# Fitting an antibody to the strands and loops of an Asp23/Gls24 protein

Exposed β-strands pose a mixed chemical problem: their backbones need hydrogen-bond partners, while the neighboring side chains may be greasy or charged. Here an antibody Fv meets such a site on an Asp23/Gls24 family envelope stress response protein from an unclassified Ruminococcus. All structures and outcomes are model predictions, and experiments might disagree.

Target: MNKIDNNTESCLYMSDEVITKTVSRAACSVSGVAAIAKAPADPIKLLAGKTNCGKIKIKLNGDVLFVSIAIVLKEGASAVETAERVQSTIKSAVQNTLGMAVARVDVKIVDIEV

Starting antibody: VH: QVQLVQSGAEVKKPGSSVKVSCKASGGSVRSYKISWVRQAPGQGLEWMGWIILRYDITNYAQKFQGRVIITADESSNTAYMELNSLKSEDTAVYYCAKEREPDYEDESSSNFGIFEIWGQGTMVTVSS VL: DIVLTQTPLSLPVSLGDQASISCRSSQSYLLLGVPSELHWYLQKPGQSPKLLIYKNSDRESGVPDRFSGSGSGTDFTLKISRVEAEDLGVYFCSQGQPGKAITFGAGTKLELK

Structure prediction before any mutation:
Amino acid sequence: MNKIDNNTESCLYMSDEVITKTVSRAACSVSGVAAIAKAPADPIKLLAGKTNCGKIKIKLNGDVLFVSIAIVLKEGASAVETAERVQSTIKSAVQNTLGMAVARVDVKIVDIEV
Amino acid sequence: QVQLVQSGAEVKKPGSSVKVSCKASGGSVRSYKISWVRQAPGQGLEWMGWIILRYDITNYAQKFQGRVIITADESSNTAYMELNSLKSEDTAVYYCAKEREPDYEDESSSNFGIFEIWGQGTMVTVSS
Amino acid sequence: DIVLTQTPLSLPVSLGDQASISCRSSQSYLLLGVPSELHWYLQKPGQSPKLLIYKNSDRESGVPDRFSGSGSGTDFTLKISRVEAEDLGVYFCSQGQPGKAITFGAGTKLELK
């Protein structure tokens, strides 16, 4: 488990687990989202700098993040409006909590829950 | 070959605003990461913020948050920095600079914050 | 924010001297296992800064090989093996951290004795 170490004379450390948890929490706070979808693990795609943690993928390009997430939509929720709220909520949460700019959030709606 | 050409010098009164332009050539401002850096007379360099127009994102230094607005316009291929509520301490040369792209082939690269191309600078003088 | 401390602030030299400029960062930083790295610029009088060294030790295209950078972690050095007149000016180090401000050292003025 990796976490931010905020010692001023030592190395500050941040891992994909911290970023992924922030993204997951933000997505689930949006009222049209039923769940974060599960993805099959693909061990061949586990590369340095690329995160393949289920349905949330994180890519760092310089100091800017690219996020991909798959969600399950609540019955009756608008797909477009929910996806847009997920995008904006993730961007805000990552910037406010972690201080990192998010260039793009790709939202895939993979199912609807009754 | 990328070049950045900035607008001319300005003299401003305290409390007013200034908007400095930075016109790119040799490439599109839409894909660039453009930073703004200032230098008070006889002083060092101070980063103000950056924009990446392609992704519609900005990042501002905490000192300037709430006073600086960085924008870019693809049709004129120009980036802009607006600084509001000017004070005499804002007297400085203002530079735009293009950052180098990350090394996409080296996933372990920390290739950011590299100012490879600089504009010629714009002197902004704030006096009563 | 990272504070970069340059020493000396003024470095008087004779042409042909070796020069050495130090930059110390207040901390190092890792993001997803990727450390931030230090860059060096030269600003001649009346000119914009010009990139000399990036990522601690890599020379920018067109920069003479008498310039070399070294260091890691929090301690970094720029060396000029034989100072020429065109090398005079103010040298700045810089470092960025993802999610943090980009900061510069206060500068080292390389000047003739």
């Amino acid at each position: 488990m990796n976490k931010i170490d905020n010692n001023t004379e030592s190395c500050l450390y941040m891992s994909d687990e911290v970023i992924t948890k922030t993204v997951s929490r933000a997505a689930c706070s949006v009222s049209g989202v039923a769940a974060i979808a599960k993805a099959p693990a693909d061990p061949i795609k586990l590369l340095a700098g690329k995160t393949n943690c289920g349905k949330i993928k994180i890519k760092l390009n310089g100091d800017v993040l690219f996020v991909s997430i798959a969600i399950v939509l609540k019955e009756g929720a608008s797909a477009v409006e929910t996806a847009e709220r997920v995008q904006s909520t993730i961007k805000s949460a990552v910037q406010n909590t972690l201080g990192m700019a998010v260039a793009r959030v790709d939202v895939k709606i993979v199912d609807i829950e009754v | 070959q990328v070049q950045l050409v900035q607008s001319g010098a300005e003299v401003k009164k305290p409390g007013s605003s200034v908007k400095v332009s930075c016109k790119a050539s040799g490439g599109s401002v839409r894909s660039y990461k453009i930073s703004w850096v200032r230098q008070a007379p006889g002083q060092g360099l101070e980063w103000m913020g950056w924009i990446i127009l392609r992704y519609d994102i900005t990042n501002y230094a905490q000192k300037f948050q709430g006073r600086v607005i960085i924008t870019a316009d693809e049709s004129s291929n120009t980036a802009y920095m607006e600084l509001n509520s000017l004070k005499s301490e804002d007297t400085a040369v203002y530079y735009c600079a293009k950052e180098r792209e990350p090394d996409y082939e080296d996933e372990s690269s920390s290739n950011f914050g590299i100012f490879e191309i600089w504009g010629q600078g714009t002197m902004v003088t704030v006096s009563s | 924010d990272i504070v970069l401390t340059q020493t000396p602030l003024s470095l008087p030299v004779s042409l042909g001297d070796q020069a050495s400029i130090s930059c110390r960062s207040s901390q190092s930083y890792l993001l997803l296992g990727v450390p931030s790295e230090l860059h060096w610029y030269l600003q001649k009088p009346g000119q914009s800064p010009k990139l000399l060294i990036y990522k601690n030790s890599d020379r920018e295209s067109g920069v003479p090989d008498r310039f070399s950078g070294s260091g890691s972690g929090t301690d970094f050095t720029l060396k000029i093996s034989r100072v020429e007149a065109e090398d005079l000016g103010v040298y700045f180090c810089s470092q960025g951290q993802p999610g943090k401000a980009i900061t510069f050292g206060a500068g080292t003025k390389l000047e003739l004795k």

Numbering is sequential along each chain. Antibody residues are marked VH or VL; unmarked residues belong to the target. The starting antibody is the first lead.

## Design 1

The substitution is VL glutamine 97 to isoleucine, in CDR-L3, where the glutamine grazes Leu12. One would expect this variant to bind more tightly than the starting antibody, and it becomes the current lead. The isoleucine also only grazes Leu12, so contacts explain little, though a nonpolar neighbor may suit leucine better.

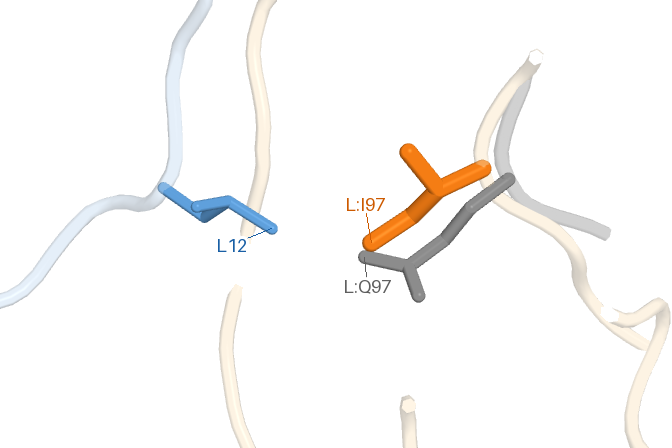
VL glutamine 97 to isoleucine beside Leu12, with the old side chain gray, the new one orange and target residues blue. In every panel, a dashed line is a polar contact in that particular model; the text goes by what most predictions agree on, which may be fewer bonds.

## Design 2

Two CDR-L1 residues change: VL leucine 30 to methionine and VL leucine 32 to serine. Both leucines pair backbone to backbone with Met14; the first also pairs with Leu12, and the second packs against Asp16, Ile19 and Leu60.

In silico, this should lower affinity, so the current lead stays. The pairing survives and the methionine reaches Tyr13, but the serine trades its packing for a hydrogen bond to Asp16. VH Ser109 also loses its backbone bond to Gly62. Uncovering hydrophobic surface is a plausible cost.

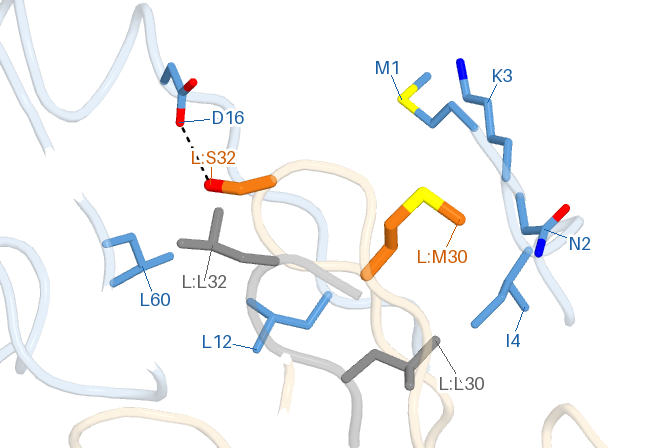
VL leucine 30 to methionine and leucine 32 to serine, with target residues including Leu12, Asp16 and Leu60.

## Design 3

This design combines VH lysine 33 to asparagine with VL leucine 31 to phenylalanine. The CDR-H1 lysine forms a salt bridge with Asp63, and the leucine contacts Met14, Leu60 and Met100.

As a result, predicted affinity decreases, and both are dropped. The phenylalanine keeps the same partners, but the asparagine scarcely reaches Asp63, which loses its hydrogen bond from VH Trp50 while gaining a backbone bond with VL Gly99. The missing salt bridge is the likelier culprit.

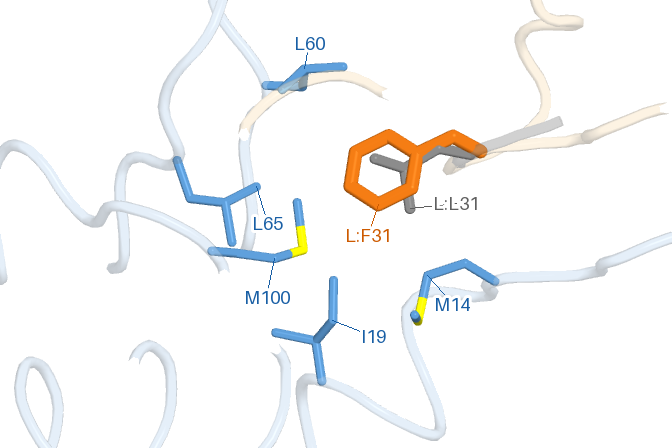
VL leucine 31 to phenylalanine among Met14, Leu60 and Met100.

## Design 4

VL lysine 100 to arginine alters a CDR-L3 residue with no steady target contact. When it is applied, modelled binding weakens, so the lysine stays. The arginine bonds to the Leu98 backbone, but VL Leu31 leaves Leu60 and Met100, and VH Ser109 releases Gly62. Reaching the new partner may shift the rest of the interface.

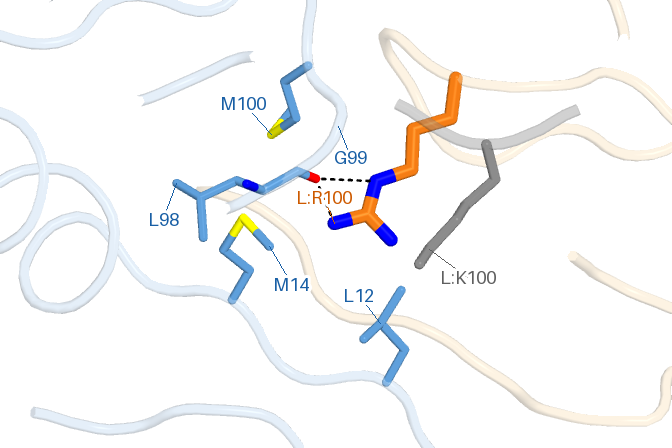
VL lysine 100 to arginine near Leu98, Gly99 and Met100.

## Design 5

The substitutions are VH tyrosine 55 to phenylalanine and VL tyrosine 29 to leucine. The first tyrosine, in CDR-H2, rests on Phe66 and Ala103, and the second on Leu12.

The pair is expected to weaken the complex greatly and is set aside. No reliable binding arrangement emerges, so we cannot tell whether the lost VH hydroxyl, the lost VL ring or both matter.

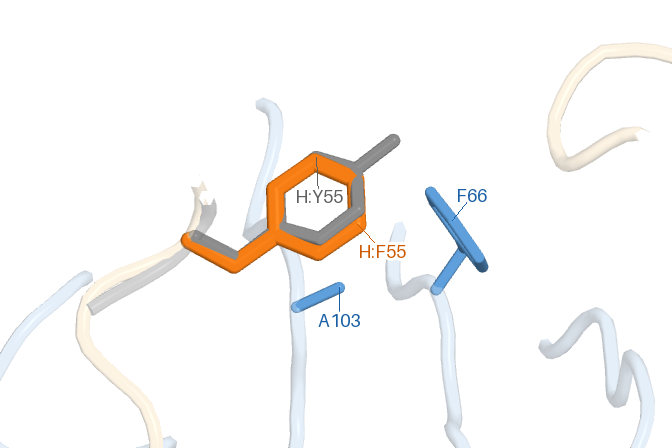
VH tyrosine 55 to phenylalanine near Phe66 and Ala103, laid onto the earlier design's pose.

## Design 6

Four substitutions come together: VH isoleucine 57 to leucine, VH aspartate 106 to glutamate, VL tyrosine 29 to phenylalanine and VL lysine 100 to arginine. The isoleucine covers Val64, Val102 and Ala103, the aspartate brushes Asn61, the tyrosine lies on Leu12, and the lysine has no steady partner.

My guess, from the prediction, is that binding weakens; the current lead stands. The leucine loses Val102, the phenylalanine keeps Leu12, and the other two touch only lightly. The VH Ser109 bond to Gly62 disappears again. Arginine was unfavorable alone and may contribute here.

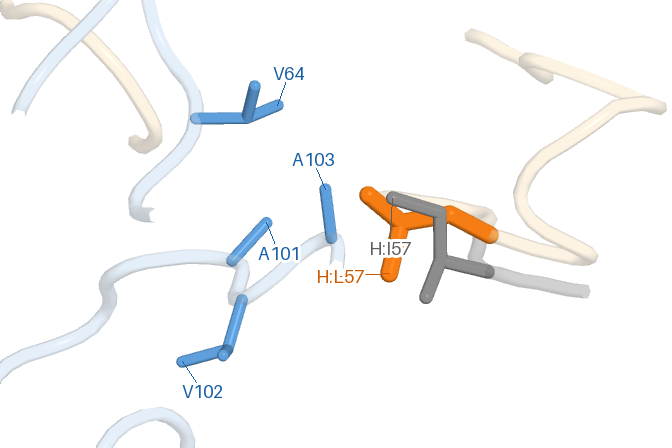
VH isoleucine 57 to leucine against Val64, Ala101, Val102 and Ala103.

## Design 7

CDR-H3 receives VH aspartate 106 to alanine and VH serine 109 to aspartate, while CDR-L1 receives VL leucine 30 to lysine and VL leucine 31 to isoleucine. Beforehand, these respectively brush Asn61, bond to the Gly62 backbone, pair with Leu12 and Met14, and pack against Met14, Leu60 and Met100.

One would expect tighter binding than the current lead's, and all four carry forward. VH Ala106 makes backbone hydrogen bonds to Lys59 and Asn61. VH Asp109 and VL Lys30 preserve their backbone bonds, while VL Ile31 retains only Met14. A better-seated CDR-H3 could explain the gain, although no substitution is isolated.

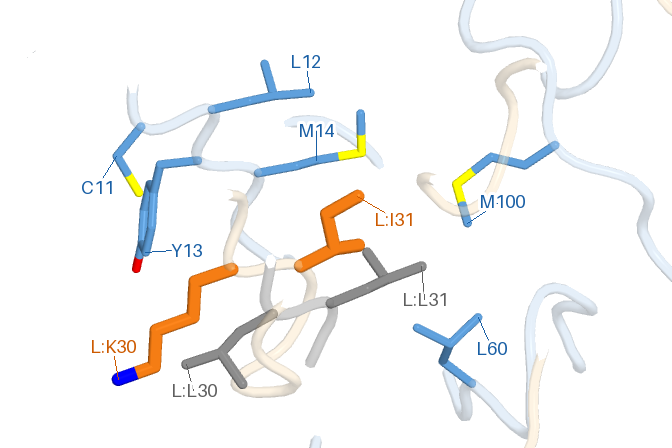
VL leucine 30 to lysine and leucine 31 to isoleucine near Leu12, Tyr13, Met14, Leu60 and Met100.

## Design 8

VH lysine 33 to alanine changes the salt-bridge partner of Asp63. In silico, it should lower affinity sharply, and the lysine is retained. The alanine makes no lasting contact, VH Trp50 loses its bond to Asp63, VL Pro98 loses its packing there, and VH Glu99 now lies close to that carboxylate. The lysine probably both anchors Asp63 and offsets repulsion between the acids, consistent with design 3.

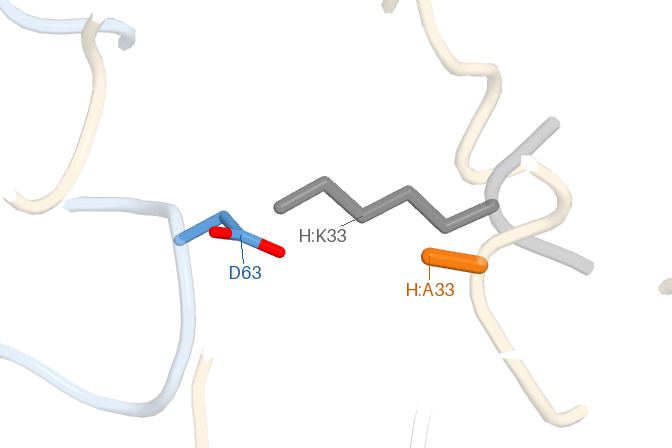
VH lysine 33 to alanine beside Asp63.

## Design 9

Here CDR-H3 takes VH glutamate 107 to tryptophan and VH aspartate 109 to leucine. The glutamate skims Lys45, Lys50, Lys59 and Asn61; the aspartate bonds to Gly62 through its backbone.

Predicted affinity falls steeply, leaving the current lead in place. The model finds no trustworthy pose. Replacing two acids with bulky hydrophobes may distort the loop or sacrifice attraction to the target's lysines.

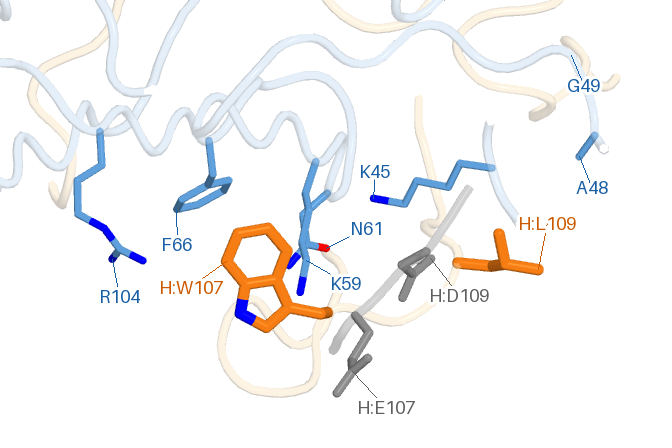
VH glutamate 107 to tryptophan and aspartate 109 to leucine near Lys45, Lys59 and Asn61.

## Design 10

This design makes VH asparagine 111 to isoleucine, VH phenylalanine 112 to serine, VL glutamine 27 to proline and VL lysine 100 to tyrosine. In order, the old residues graze Gly62, cover Gly62 and Asp63, rest on Ser10, and graze Leu12.

With these applied, modelled binding weakens, and none is kept. The isoleucine touches only lightly, the serine bonds to Asp63, the proline adds Leu12, and the tyrosine meets Leu98 and Gly99. However, Asp63 loses VH Trp50's bond and VL Pro98's packing, and VH Glu99 draws near. Disturbance around Asp63 may outweigh the additions.

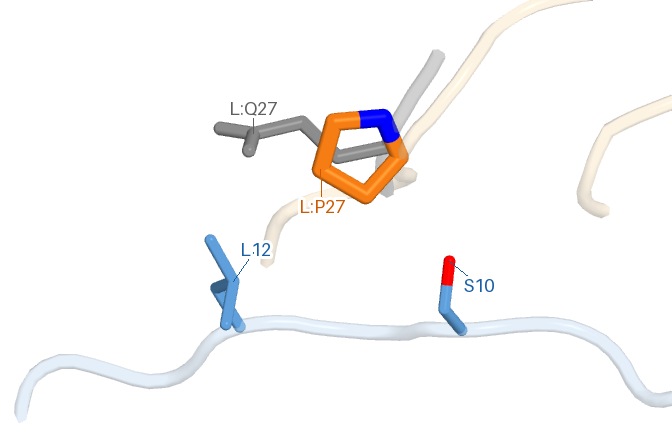
VL glutamine 27 to proline beside Ser10 and Leu12.

## Design 11

VH phenylalanine 112 to leucine now changes the cover over Gly62 and Asp63 alone. It is expected to leave the complex about as stable, and the current lead is kept. Leucine contacts the same residues, suggesting that nonpolar bulk suffices without a ring.

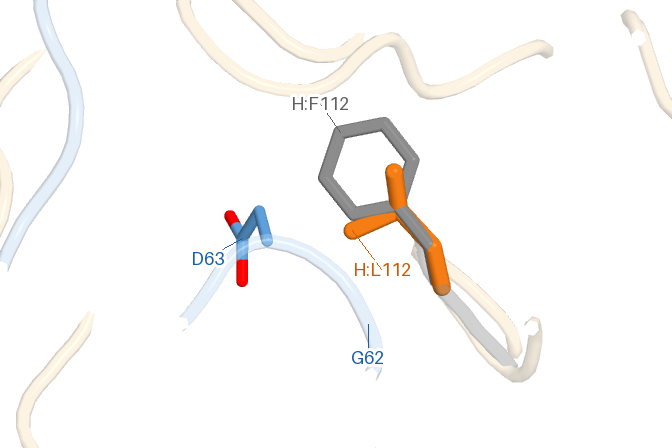
VH phenylalanine 112 to leucine against Gly62 and Asp63.

## Design 12

VH asparagine 111 to threonine accompanies VL lysine 100 to glutamine. The old residues lightly touch Gly62 and Leu12, respectively.

My guess, following the model, is that binding strengthens, making this the current lead. The same light contacts persist, so they do not explain the gain, and neither substitution can be credited alone.

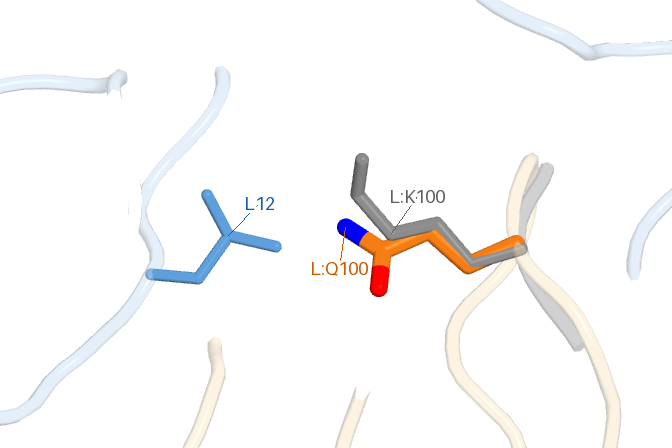
VL lysine 100 to glutamine near Leu12.

## Design 13

VL serine 28 to aspartate alters a CDR-L1 residue that hydrogen-bonds to the backbones of Ser10 and Leu12. One would expect about equally tight binding, so the serine stays. The aspartate has no steady contact, and VH Tyr104 and VH Asp109 lose bonds to Asn61. Why these losses cost so little is unclear.

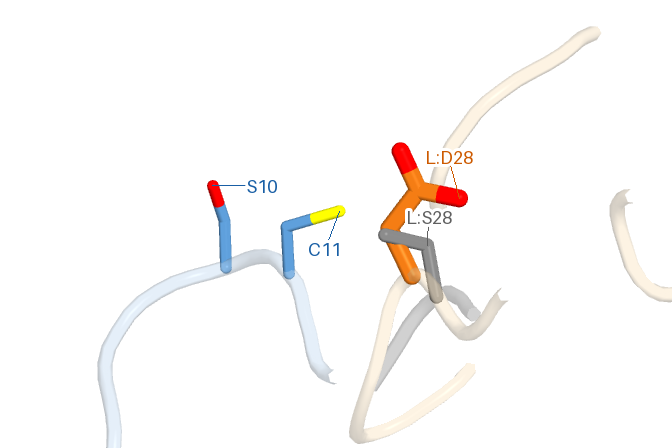
VL serine 28 to aspartate near Ser10 and Cys11.

## Design 14

The substitution is VH tyrosine 104 to serine, in CDR-H3. The tyrosine packs against Phe66 while its backbone bonds to Lys59 and Asn61.

In silico, affinity should fall, and the current lead remains. The serine keeps only the Lys59 bond, while VH Ala106 loses Lys59 and CDR-H2 loses contacts with Ala101 and Gln95. The ring probably braces the loop against the target.

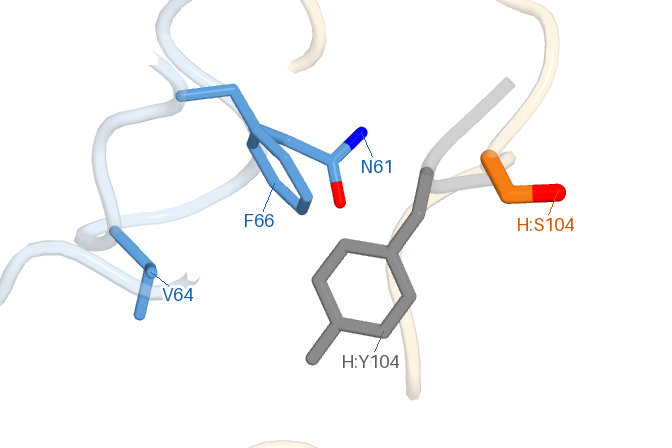
VH tyrosine 104 to serine near Asn61, Val64 and Phe66.

## What this target wants

The best overall is design 12, which combines the substitutions of designs 1, 7 and 12. It is predicted to bind far better than the starting antibody, with a confidently modelled interface.

Final antibody: VH: QVQLVQSGAEVKKPGSSVKVSCKASGGSVRSYKISWVRQAPGQGLEWMGWIILRYDITNYAQKFQGRVIITADESSNTAYMELNSLKSEDTAVYYCAKEREPDYEAESDSTFGIFEIWGQGTMVTVSS VL: DIVLTQTPLSLPVSLGDQASISCRSSQSYKILGVPSELHWYLQKPGQSPKLLIYKNSDRESGVPDRFSGSGSGTDFTLKISRVEAEDLGVYFCSQGIPGQAITFGAGTKLELK

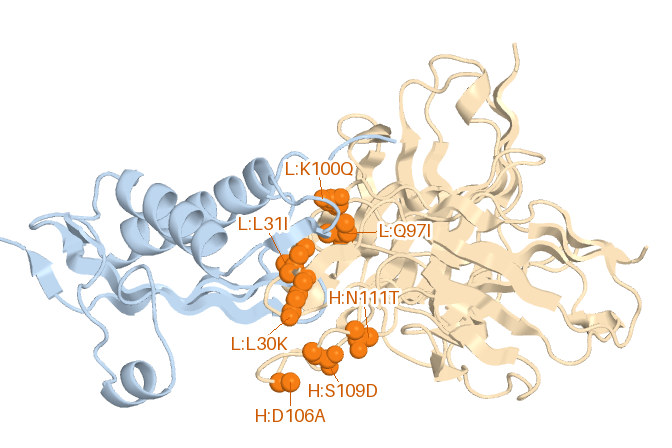
The final complex, with the target pale blue, the antibody pale orange and side chains differing from the start as orange spheres.

The predictions favor a positive charge at VH 33 facing Asp63, supported by VH Trp50 and by phenylalanine or leucine at VH 112. They favor tyrosine at VH 104 against Phe66, with the CDR-H3 backbone bonding to Lys59, Asn61 and Gly62. VH Tyr55 and VH Ile57 cover the hydrophobic patch formed by Val64, Phe66 and Ala103.

On the VL side, the favored designs pair the CDR-L1 backbone with Leu12 and Met14, an arrangement that tolerates lysine at VL 30. They place nonpolar side chains at VL 31, 32 and 97, and tyrosine at VL 29.

The predictions disfavor removing the VH 33 charge, shrinking VH 104 to serine and placing arginine at VL 100. With less certainty, because these came in combinations, they also disfavor serine at VL 32 or VH 112, bulky hydrophobes at VH 107 and 109, and replacing the VH 55 and VL 29 tyrosines together.